Client: The target is the gliding motility protein GldC, from Saprospiraceae, possibly just one domain of it: MSTSSEIIVRISLDENKVPNHIEWQASEGGQKHPAESKSVFLSLLDKDTLDTSTLFLWTKECQVAEMDRNVFYALGSMADGYYKATQNTELANEMRRFVQYFGEKTGIIKPEAKI

The starting binder is a nanobody: QVQLQESGGGLVQAGGSLRLSCAASGTTFRFKKMGWYRQAPGKQREWVAGIAYDGLASYADFVKGRFTISRDNAKNTVFLQMNSLKPEDTAVYYCNRVGILDYDGGDPWGKGTQVTVSS

Co-folded model of the target and the binder:
Amino acid sequence: MSTSSEIIVRISLDENKVPNHIEWQASEGGQKHPAESKSVFLSLLDKDTLDTSTLFLWTKECQVAEMDRNVFYALGSMADGYYKATQNTELANEMRRFVQYFGEKTGIIKPEAKI
Amino acid sequence: QVQLQESGGGLVQAGGSLRLSCAASGTTFRFKKMGWYRQAPGKQREWVAGIAYDGLASYADFVKGRFTISRDNAKNTVFLQMNSLKPEDTAVYYCNRVGILDYDGGDPWGKGTQVTVSS
């Protein structure tokens, strides 16, 4: 028998329809209490049409450096998830090379030493 | 396949220190937040400390100030320096990826390393 989990994301908008508060919680995993976030990204592949719906939001207080950090780790997770789903080692490694480049250009990580 | 191997545990007197190590084969810690967890007999596994790929560390309240997590990304290794050990720290210690949700299948748990702190 399968079990289910629930993730709730609540987004408040200001008078100009710009996100000014994002909070979330999950019934499983590490976030069972409401927590505040500065950004959310969702990508939903429709089961029947295979259309992909995306949502990428951030609040006004999200700084450029914080977005760089957010995107760096999101890209890393995406490369890993793609590998796990497809077993396409070559393309996943190309994705990881870009994640390394992104991290270096944004200053999040130091350049790797060449061997 | 993916294997996580913890080491460095042992028997130590209260107030003593241990340094735990975690190595992986068949996978990499690259771009991942890694963490240490512990499980005492009859209790649920609990998070102890985490470290982002860029070195940003975080700690559970009960160990803050006594433990230091670190990582060597070139060696694909994570460490936990445990000082001022208390009998309450007695547990099997595990490393793994720190994730908010385990929908991606996660990495399998290693055998862990036993830490026993005598009074």
């Amino acid at each position: 028998m399968s079990t289910s989990s629930e993730i709730i994301v609540r987004i408040s908008l200001d008078e100009n329809k710009v996100p000014n508060h994002i909070e979330w919680q999950a019934s499983e995993g590490g976030q069972k209490h409401p927590a505040e976030s500065k950004s959310v990204f969702l990508s939903l592949l429709d089961k029947d049409t295979l259309d992909t719906s995306t949502l990428f939001l951030w609040t006004k207080e999200c700084q450029v450096a914080e977005m760089d950090r957010n995107v760096f780790y999101a890209l890393g997770s995406m490369a890993d998830g793609y590998y796990k789903a497809t077993q396409n080692t070559e393309l996943a490694n190309e994705m990881r090379r870009f994640v390394q480049y992104f991290g270096e250009k944004t200053g999040i990580i130091k350049p790797e030493a060449k061997i | 396949q993916v294997q996580l191997q913890e080491s460095g545990g042992g028997l130590v007197q209260a107030g003593g220190s241990l340094r735990l190590s975690c190595a992986a084969s068949g996978t990499t810690f690259r771009f991942k937040k890694m963490g240490w967890y512990r499980q005492a007999p009859g209790k649920q596994r609990e998070w102890v400390a985490g470290i982002a790929y860029d070195g940003l560390a975080s700690y559970a309240d009960f160990v803050k100030g006594r433990f230091t997590i670190s990582r060597d990304n070139a060696k694909n290794t994570v460490f936990l320096q445990m000082n001022s050990l208390k009998p309450e720290d007695t547990a099997v210690y595990y490393c793994n990826r720190v994730g908010i949700l385990d929908y991606d299948g996660g990495d399998p748990w290693g055998k862990g390393t036993q830490v026993t702190v005598s009074s």

How does it sit?

Consultant: The structures and binding effects here are all predicted, not measured. Numbering runs sequentially along each chain, without an antibody scheme.

In the binder's CDR1, Phe31 nestles among the target's helical Phe72, Gly76, Arg96, Val99 and Gln100, while Arg30 reaches Gln100 and Glu112. CDR2 meets the same helical face around Arg69 and Tyr73. CDR3 extends to the target's Ser5 and strand residues Ile7 and Trp24, with the binder's Asp104 and Arg97 near the target's Lys84.

Client: Does I100L/D104L sacrifice binding strength?

Consultant: No, predicted strength is preserved. In CDR3, Leu100 still rests on the target's Trp24, though a backbone hydrogen bond to Gly30 disappears. Leu104 gives up the salt bridge to Lys84 and only grazes Ser5, while the binder's Tyr103 gains contact with Glu28. Losses and gains may cancel. The starting design remains the incumbent, the best so far.

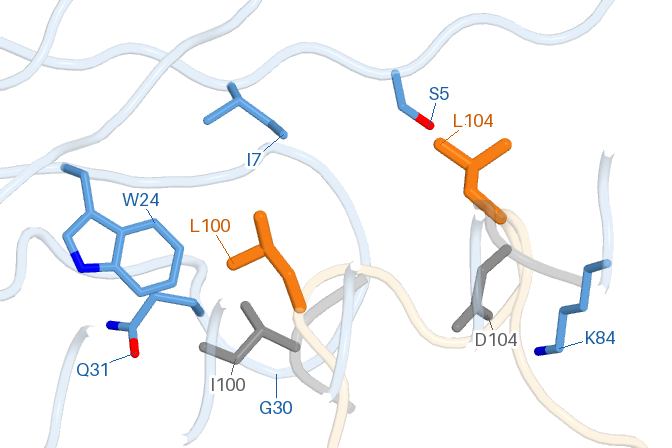
I100L/D104L near the target's Ser5, Trp24, Gly30 and Lys84, with old side chains gray, new ones orange and target residues blue. These views use one predicted model apiece and draw its polar contacts as dashes; some don't hold up in repeat predictions, and the text doesn't count them.

Client: Suppose someone swapped in Y53S. Would that be an upgrade for binding?

Consultant: No, a predicted downgrade. Tyr53 in CDR2 lies against the target's Phe72, Tyr73 and Ile109. Serine is probably too small to cover that hydrophobic patch, and the mutant has no reliable placement.

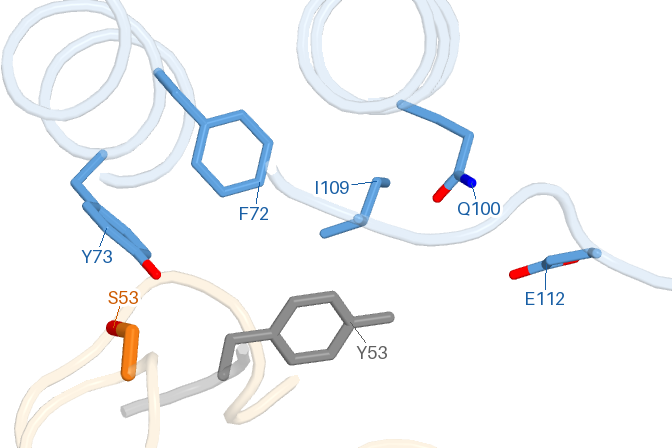
Y53S beside the target's Phe72, Tyr73 and Ile109.

Client: How would binding shift if the binder took on D54M?

Consultant: It would likely weaken. Asp54 in CDR2 forms a salt bridge with the target's Arg69, hydrogen-bonds to Tyr73 and touches Ile108. Methionine lacks the carboxylate that suits this site, and the mutant's position is uncertain.

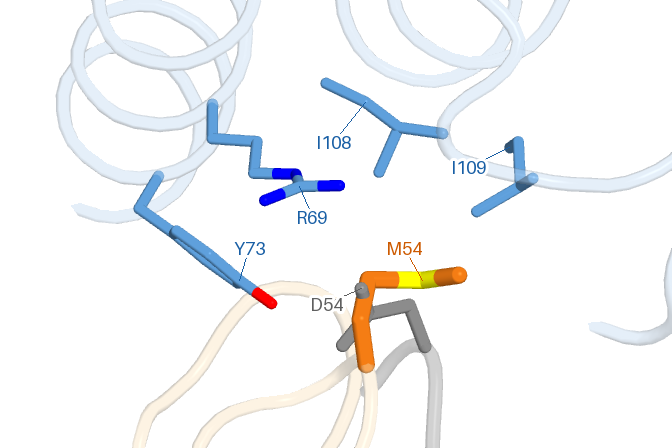
D54M near the target's Arg69, Tyr73 and Ile108.

Client: Does Y53H/D104Q cost binding strength?

Consultant: Yes, heavily, by prediction, and no trustworthy arrangement emerges. Histidine offers the hydrophobic patch a smaller, more polar ring, and glutamine cannot form a salt bridge with the target's Lys84. I suspect position 53, since an earlier mutant tolerated losing Asp104, but neither replacement is isolated.

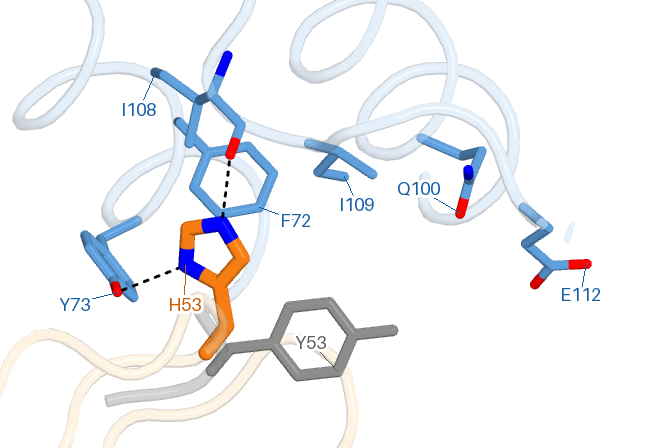
Y53H beside the target's Phe72, Tyr73 and Ile109.

Client: Would swapping in L56S be an upgrade?

Consultant: No, a computed downgrade. Leu56 in CDR2 leans on the target's Arg69, whose long side chain offers nonpolar surface. Serine probably cannot cover it, and the modelled complex becomes doubtful.

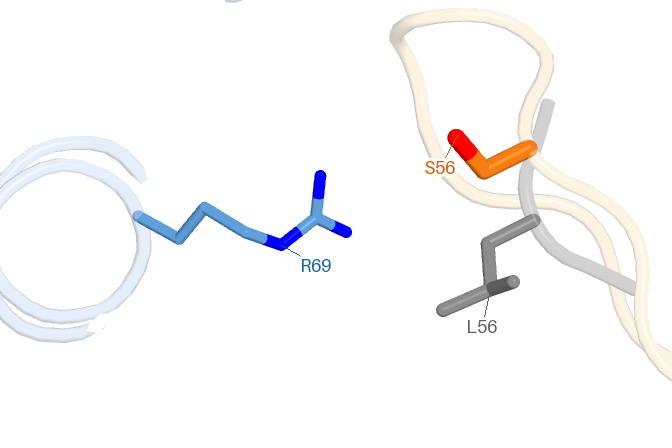
L56S next to the target's Arg69.

Client: How would binding shift with D54V/D107V?

Consultant: It would likely weaken sharply, with no dependable binding geometry. Val54 cannot pair with the target's Arg69, whereas Asp107 in CDR3 only brushes Lys84 to begin with. Position 54 is the likelier cause, though Val107 may contribute.

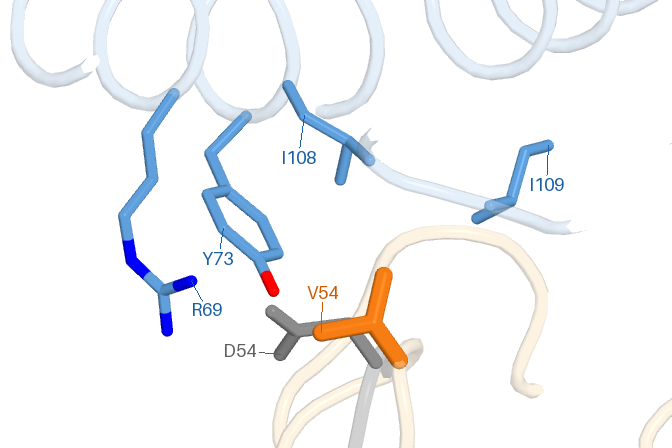
D54V near the target's Arg69, Tyr73 and Ile108.

Client: Does D54G sacrifice strength?

Consultant: Yes, predicted strength falls, and the placement is unclear. Glycine leaves nothing to engage the target's Arg69. Since it adds no bulk, crowding alone seems unable to explain the losses at this position.

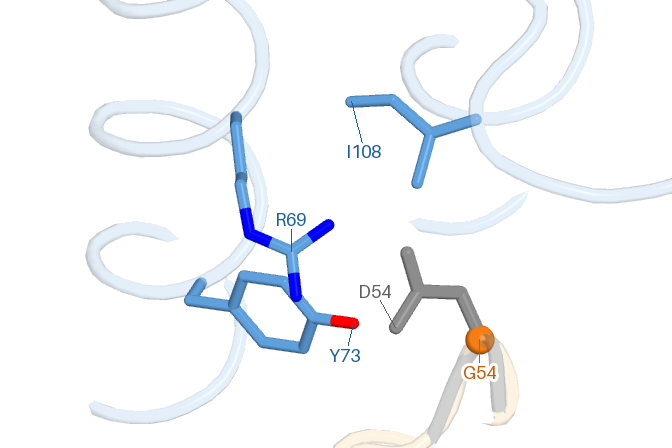
D54G laid onto the incumbent's pose, near the target's Arg69, Tyr73 and Ile108.

Client: Suppose someone swapped in L56E. An upgrade?

Consultant: No, a large predicted downgrade. Glutamate could in principle pair with the target's Arg69, but the mutant finds no convincing fit. Together with the serine result, this suggests leucine's nonpolar contact is what counts. Another acid near the binder's Asp54 may also be unfavorable.

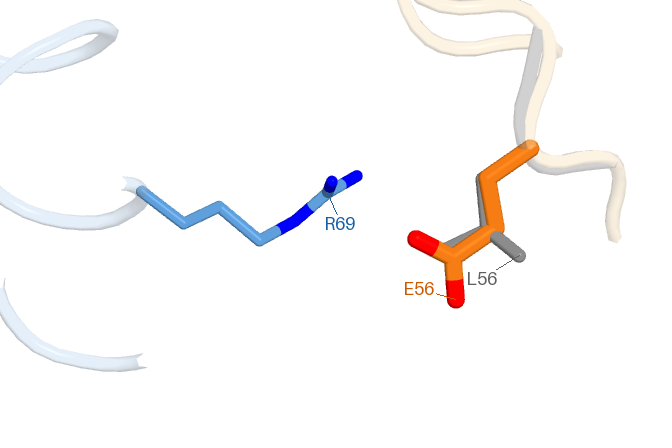
L56E laid onto the incumbent's pose, beside the target's Arg69.

Client: How would binding respond to D54Q?

Consultant: It would likely weaken greatly, again without a reliable pose. Glutamine can hydrogen-bond, but it is longer and neutral. The target's Arg69 and Tyr73 appear to need aspartate's charge, its short reach or both.

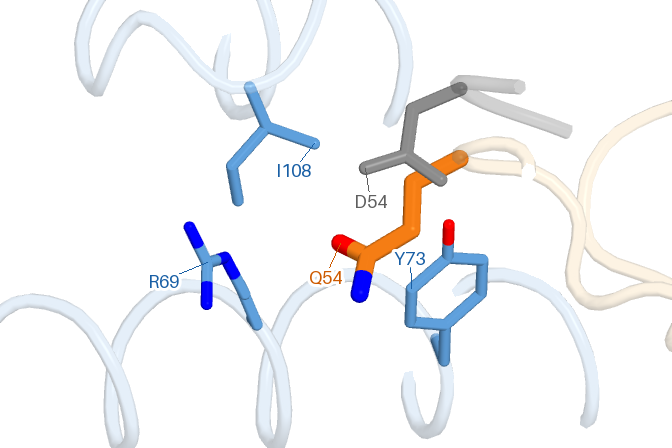
D54Q near the target's Arg69, Tyr73 and Ile108.

Client: Does Y53R give up binding strength?

Consultant: Yes, a great deal in the prediction, and its position is unresolved. Arginine is large, but it brings a flexible, charged chain to the target's Phe72, Tyr73 and Ile109. That patch seems to prefer a broad aromatic ring.

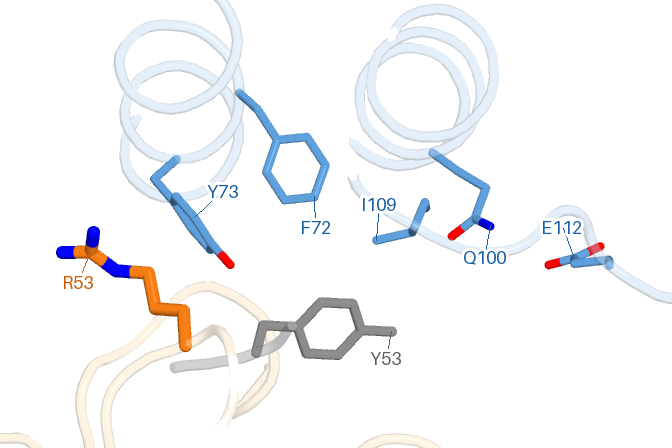
Y53R beside the target's Phe72, Tyr73 and Ile109.

Client: Would D107Y be an upgrade?

Consultant: Yes, a predicted upgrade, and this mutant becomes the incumbent. Asp107 only skims the target's Lys84, and Tyr107 makes no lasting contact with the target, so the contacts do not explain the gain. An effect on CDR3's shape is conceivable.

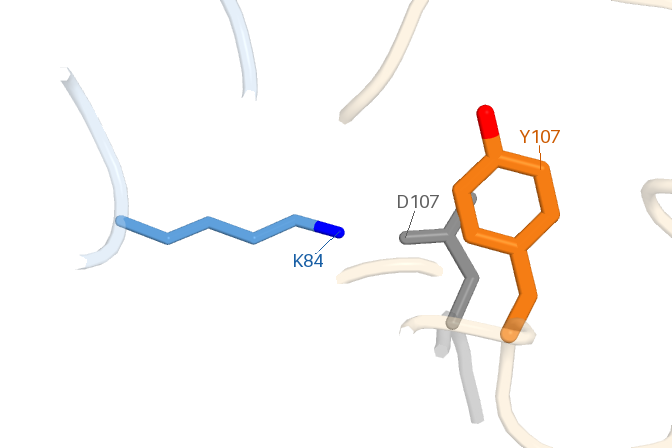
D107Y with the target's Lys84.

Client: How would binding shift if the binder took on G105A?

Consultant: It would probably not shift. Gly105 in CDR3 is only just in reach of the target's Lys84, and alanine has no steady partner. The added methyl group seems tolerated, but it is not carried forward.

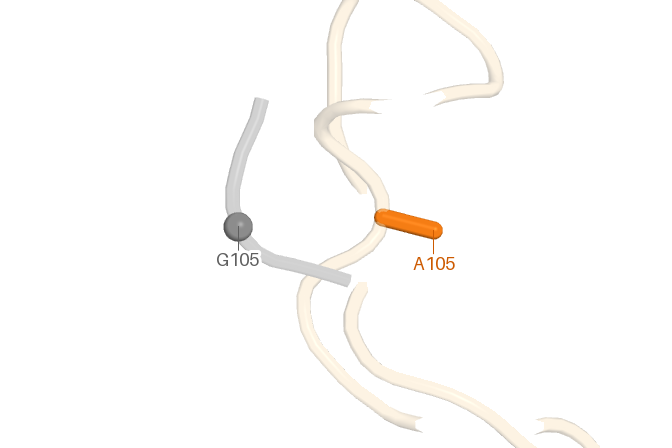
G105A, with the earlier binder laid onto the new pose and no target residue close enough to draw.

Client: Does I100D/Y103Q sacrifice strength?

Consultant: Yes, predicted strength is lost. In CDR3, Ile100 rests on the target's Trp24, and Tyr103 lies against Ser5 and hydrogen-bonds to it. Neither replacement holds a contact. Aspartate is a poor match for tryptophan's nonpolar face and glutamine lacks the ring, so either could be responsible.

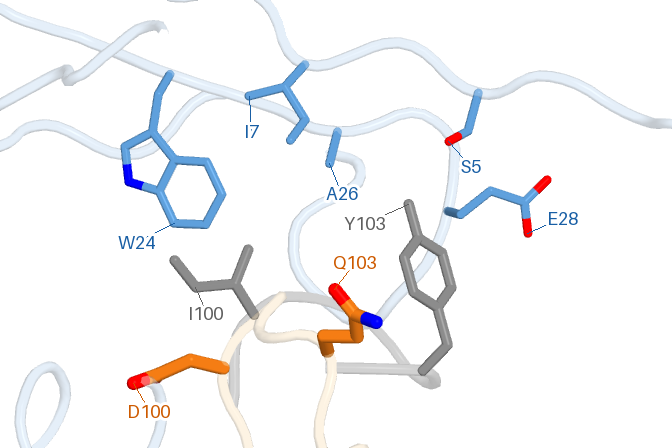
I100D/Y103Q near the target's Ser5, Ile7 and Trp24.

Client: Suppose someone swapped in A52Q/D102E. Would that be an upgrade?

Consultant: Yes, a computed upgrade, and both replacements join the incumbent. In CDR2, Ala52 hardly reaches the target's Arg69 and Tyr73, whereas the longer Gln52 settles against Tyr73. In CDR3, Glu102 keeps aspartate's backbone hydrogen bond to the target's Glu28, along with the unfavorable closeness of like charges. The binder's Leu101 also gains contact with Glu28. The added packing may help, but neither replacement can be credited alone.

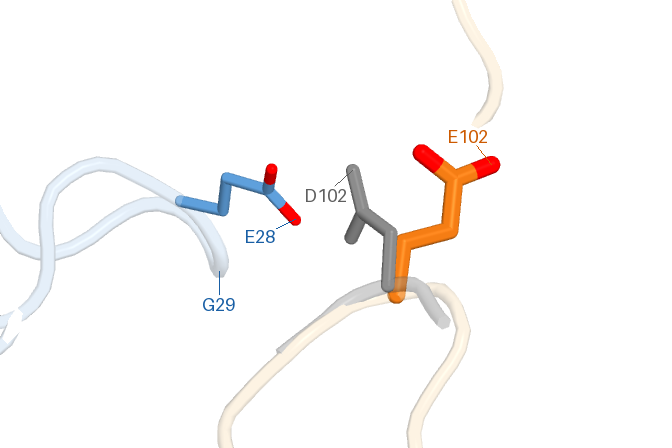
D102E near the target's Glu28 and Gly29.

Client: How would binding shift with L101F?

Consultant: It would probably strengthen, making this the new incumbent. Leu101 in CDR3 touches the target's Ser5, Ile7 and Glu28. Phenylalanine keeps these and adds Ala26, so its broader ring plausibly covers the strand surface more fully.

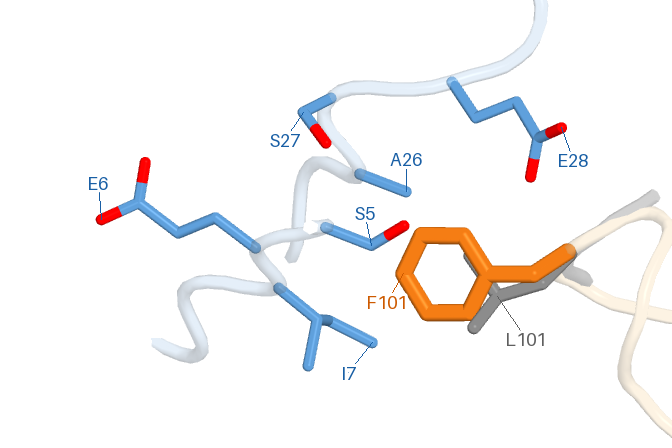
L101F among the target's Ser5, Ile7, Ala26 and Glu28.

Client: Does Y103L sacrifice binding strength?

Consultant: Yes, according to the prediction. Tyrosine both lies against the target's Ser5 and hydrogen-bonds to it, while leucine keeps no stable contact. Hydrophobicity alone appears insufficient at this polar loop.

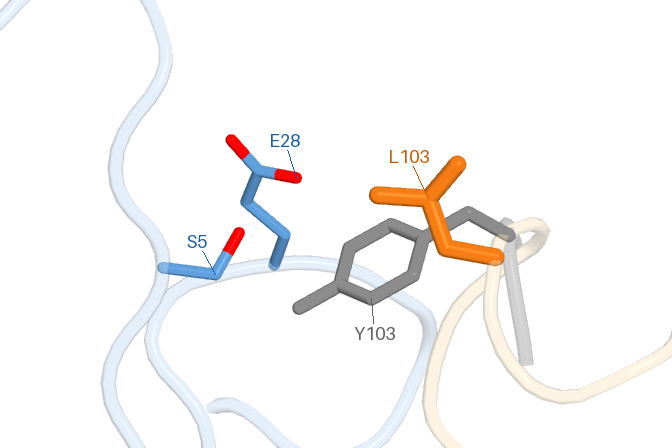
Y103L near the target's Ser5 and Glu28.

Client: Would R30L be an upgrade?

Consultant: No, more of a wash in predicted binding. CDR1 loses its hydrogen bond to the target's Gln100 and its salt bridge with Glu112. Instead, Leu30 leans on Arg96, and the binder's Phe31 gains contact with Gly76. Packing seems to offset the polar losses, and the incumbent keeps arginine.

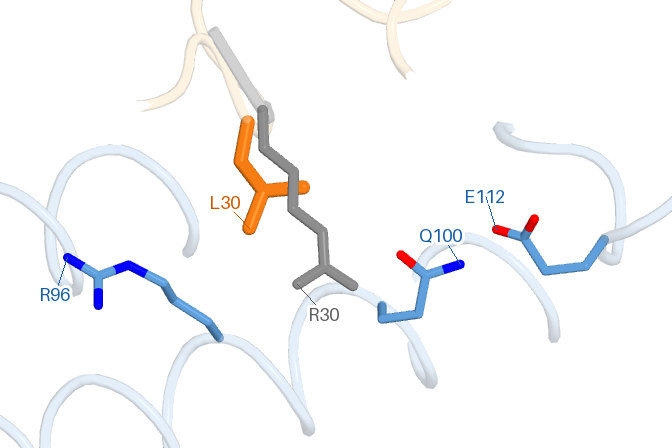
R30L near the target's Arg96, Gln100 and Glu112.

Client: How would binding shift if the binder took on K32A/Y103W?

Consultant: It would likely weaken. Lys32 in CDR1 forms a salt bridge with the target's Asp80, which alanine scarcely reaches. Trp103 keeps the Ser5 contacts and adds a hydrogen bond to Glu28, and the binder's Gly105 gains a backbone hydrogen bond to Lys84. The lost salt bridge may outweigh these gains, though tryptophan could carry its own cost.

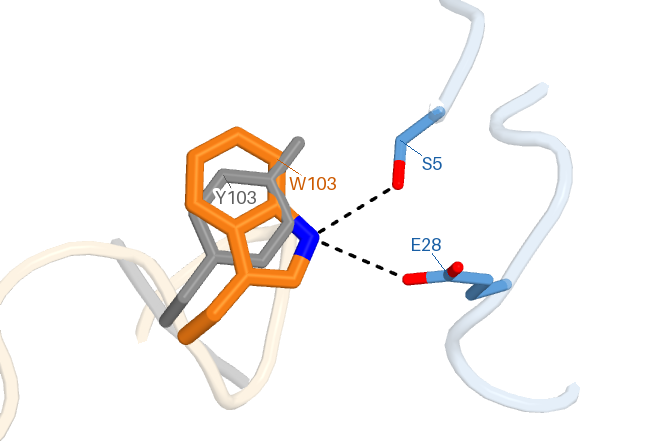
Y103W near the target's Ser5 and Glu28.

Client: Which design is best overall?

Consultant: The one carrying A52Q/L101F/D102E/D107Y, which is predicted to bind far better than the start, with a confidently modelled interface: QVQLQESGGGLVQAGGSLRLSCAASGTTFRFKKMGWYRQAPGKQREWVAGIQYDGLASYADFVKGRFTISRDNAKNTVFLQMNSLKPEDTAVYYCNRVGIFEYDGGYPWGKGTQVTVSS

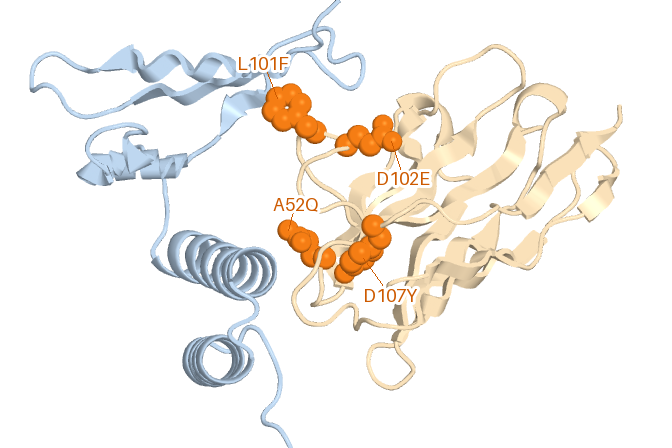
The whole final complex, with the target pale blue, the binder pale orange and side chains that differ from the start as orange spheres.

Client: What does this target want from a binder?

Consultant: On the helical face, the predictions favor keeping CDR2's aromatic Tyr53 against the target's Tyr73 and Ile109, its short, acidic Asp54 at Arg69 and Tyr73, and its nonpolar Leu56 on Arg69. Gln52 adds contact with Tyr73, though its benefit is not isolated. In CDR1, Phe31 supplies hydrophobic packing but is never varied, Lys32 opposite Asp80 looks worth keeping, and position 30 accepts arginine or leucine.

In CDR3, they favor an aliphatic residue at 100 for the target's Ile7 and Trp24, phenylalanine at 101 across Ile7 and Ala26, and a hydrogen-bonding ring at 103 for Ser5. Tyr107 helps for reasons the contacts do not show.

The predictions argue against small or charged replacements at 53 and 56, losing the aspartate at 54, and removing the ring at 103. Burying a charge at 100 also looks risky.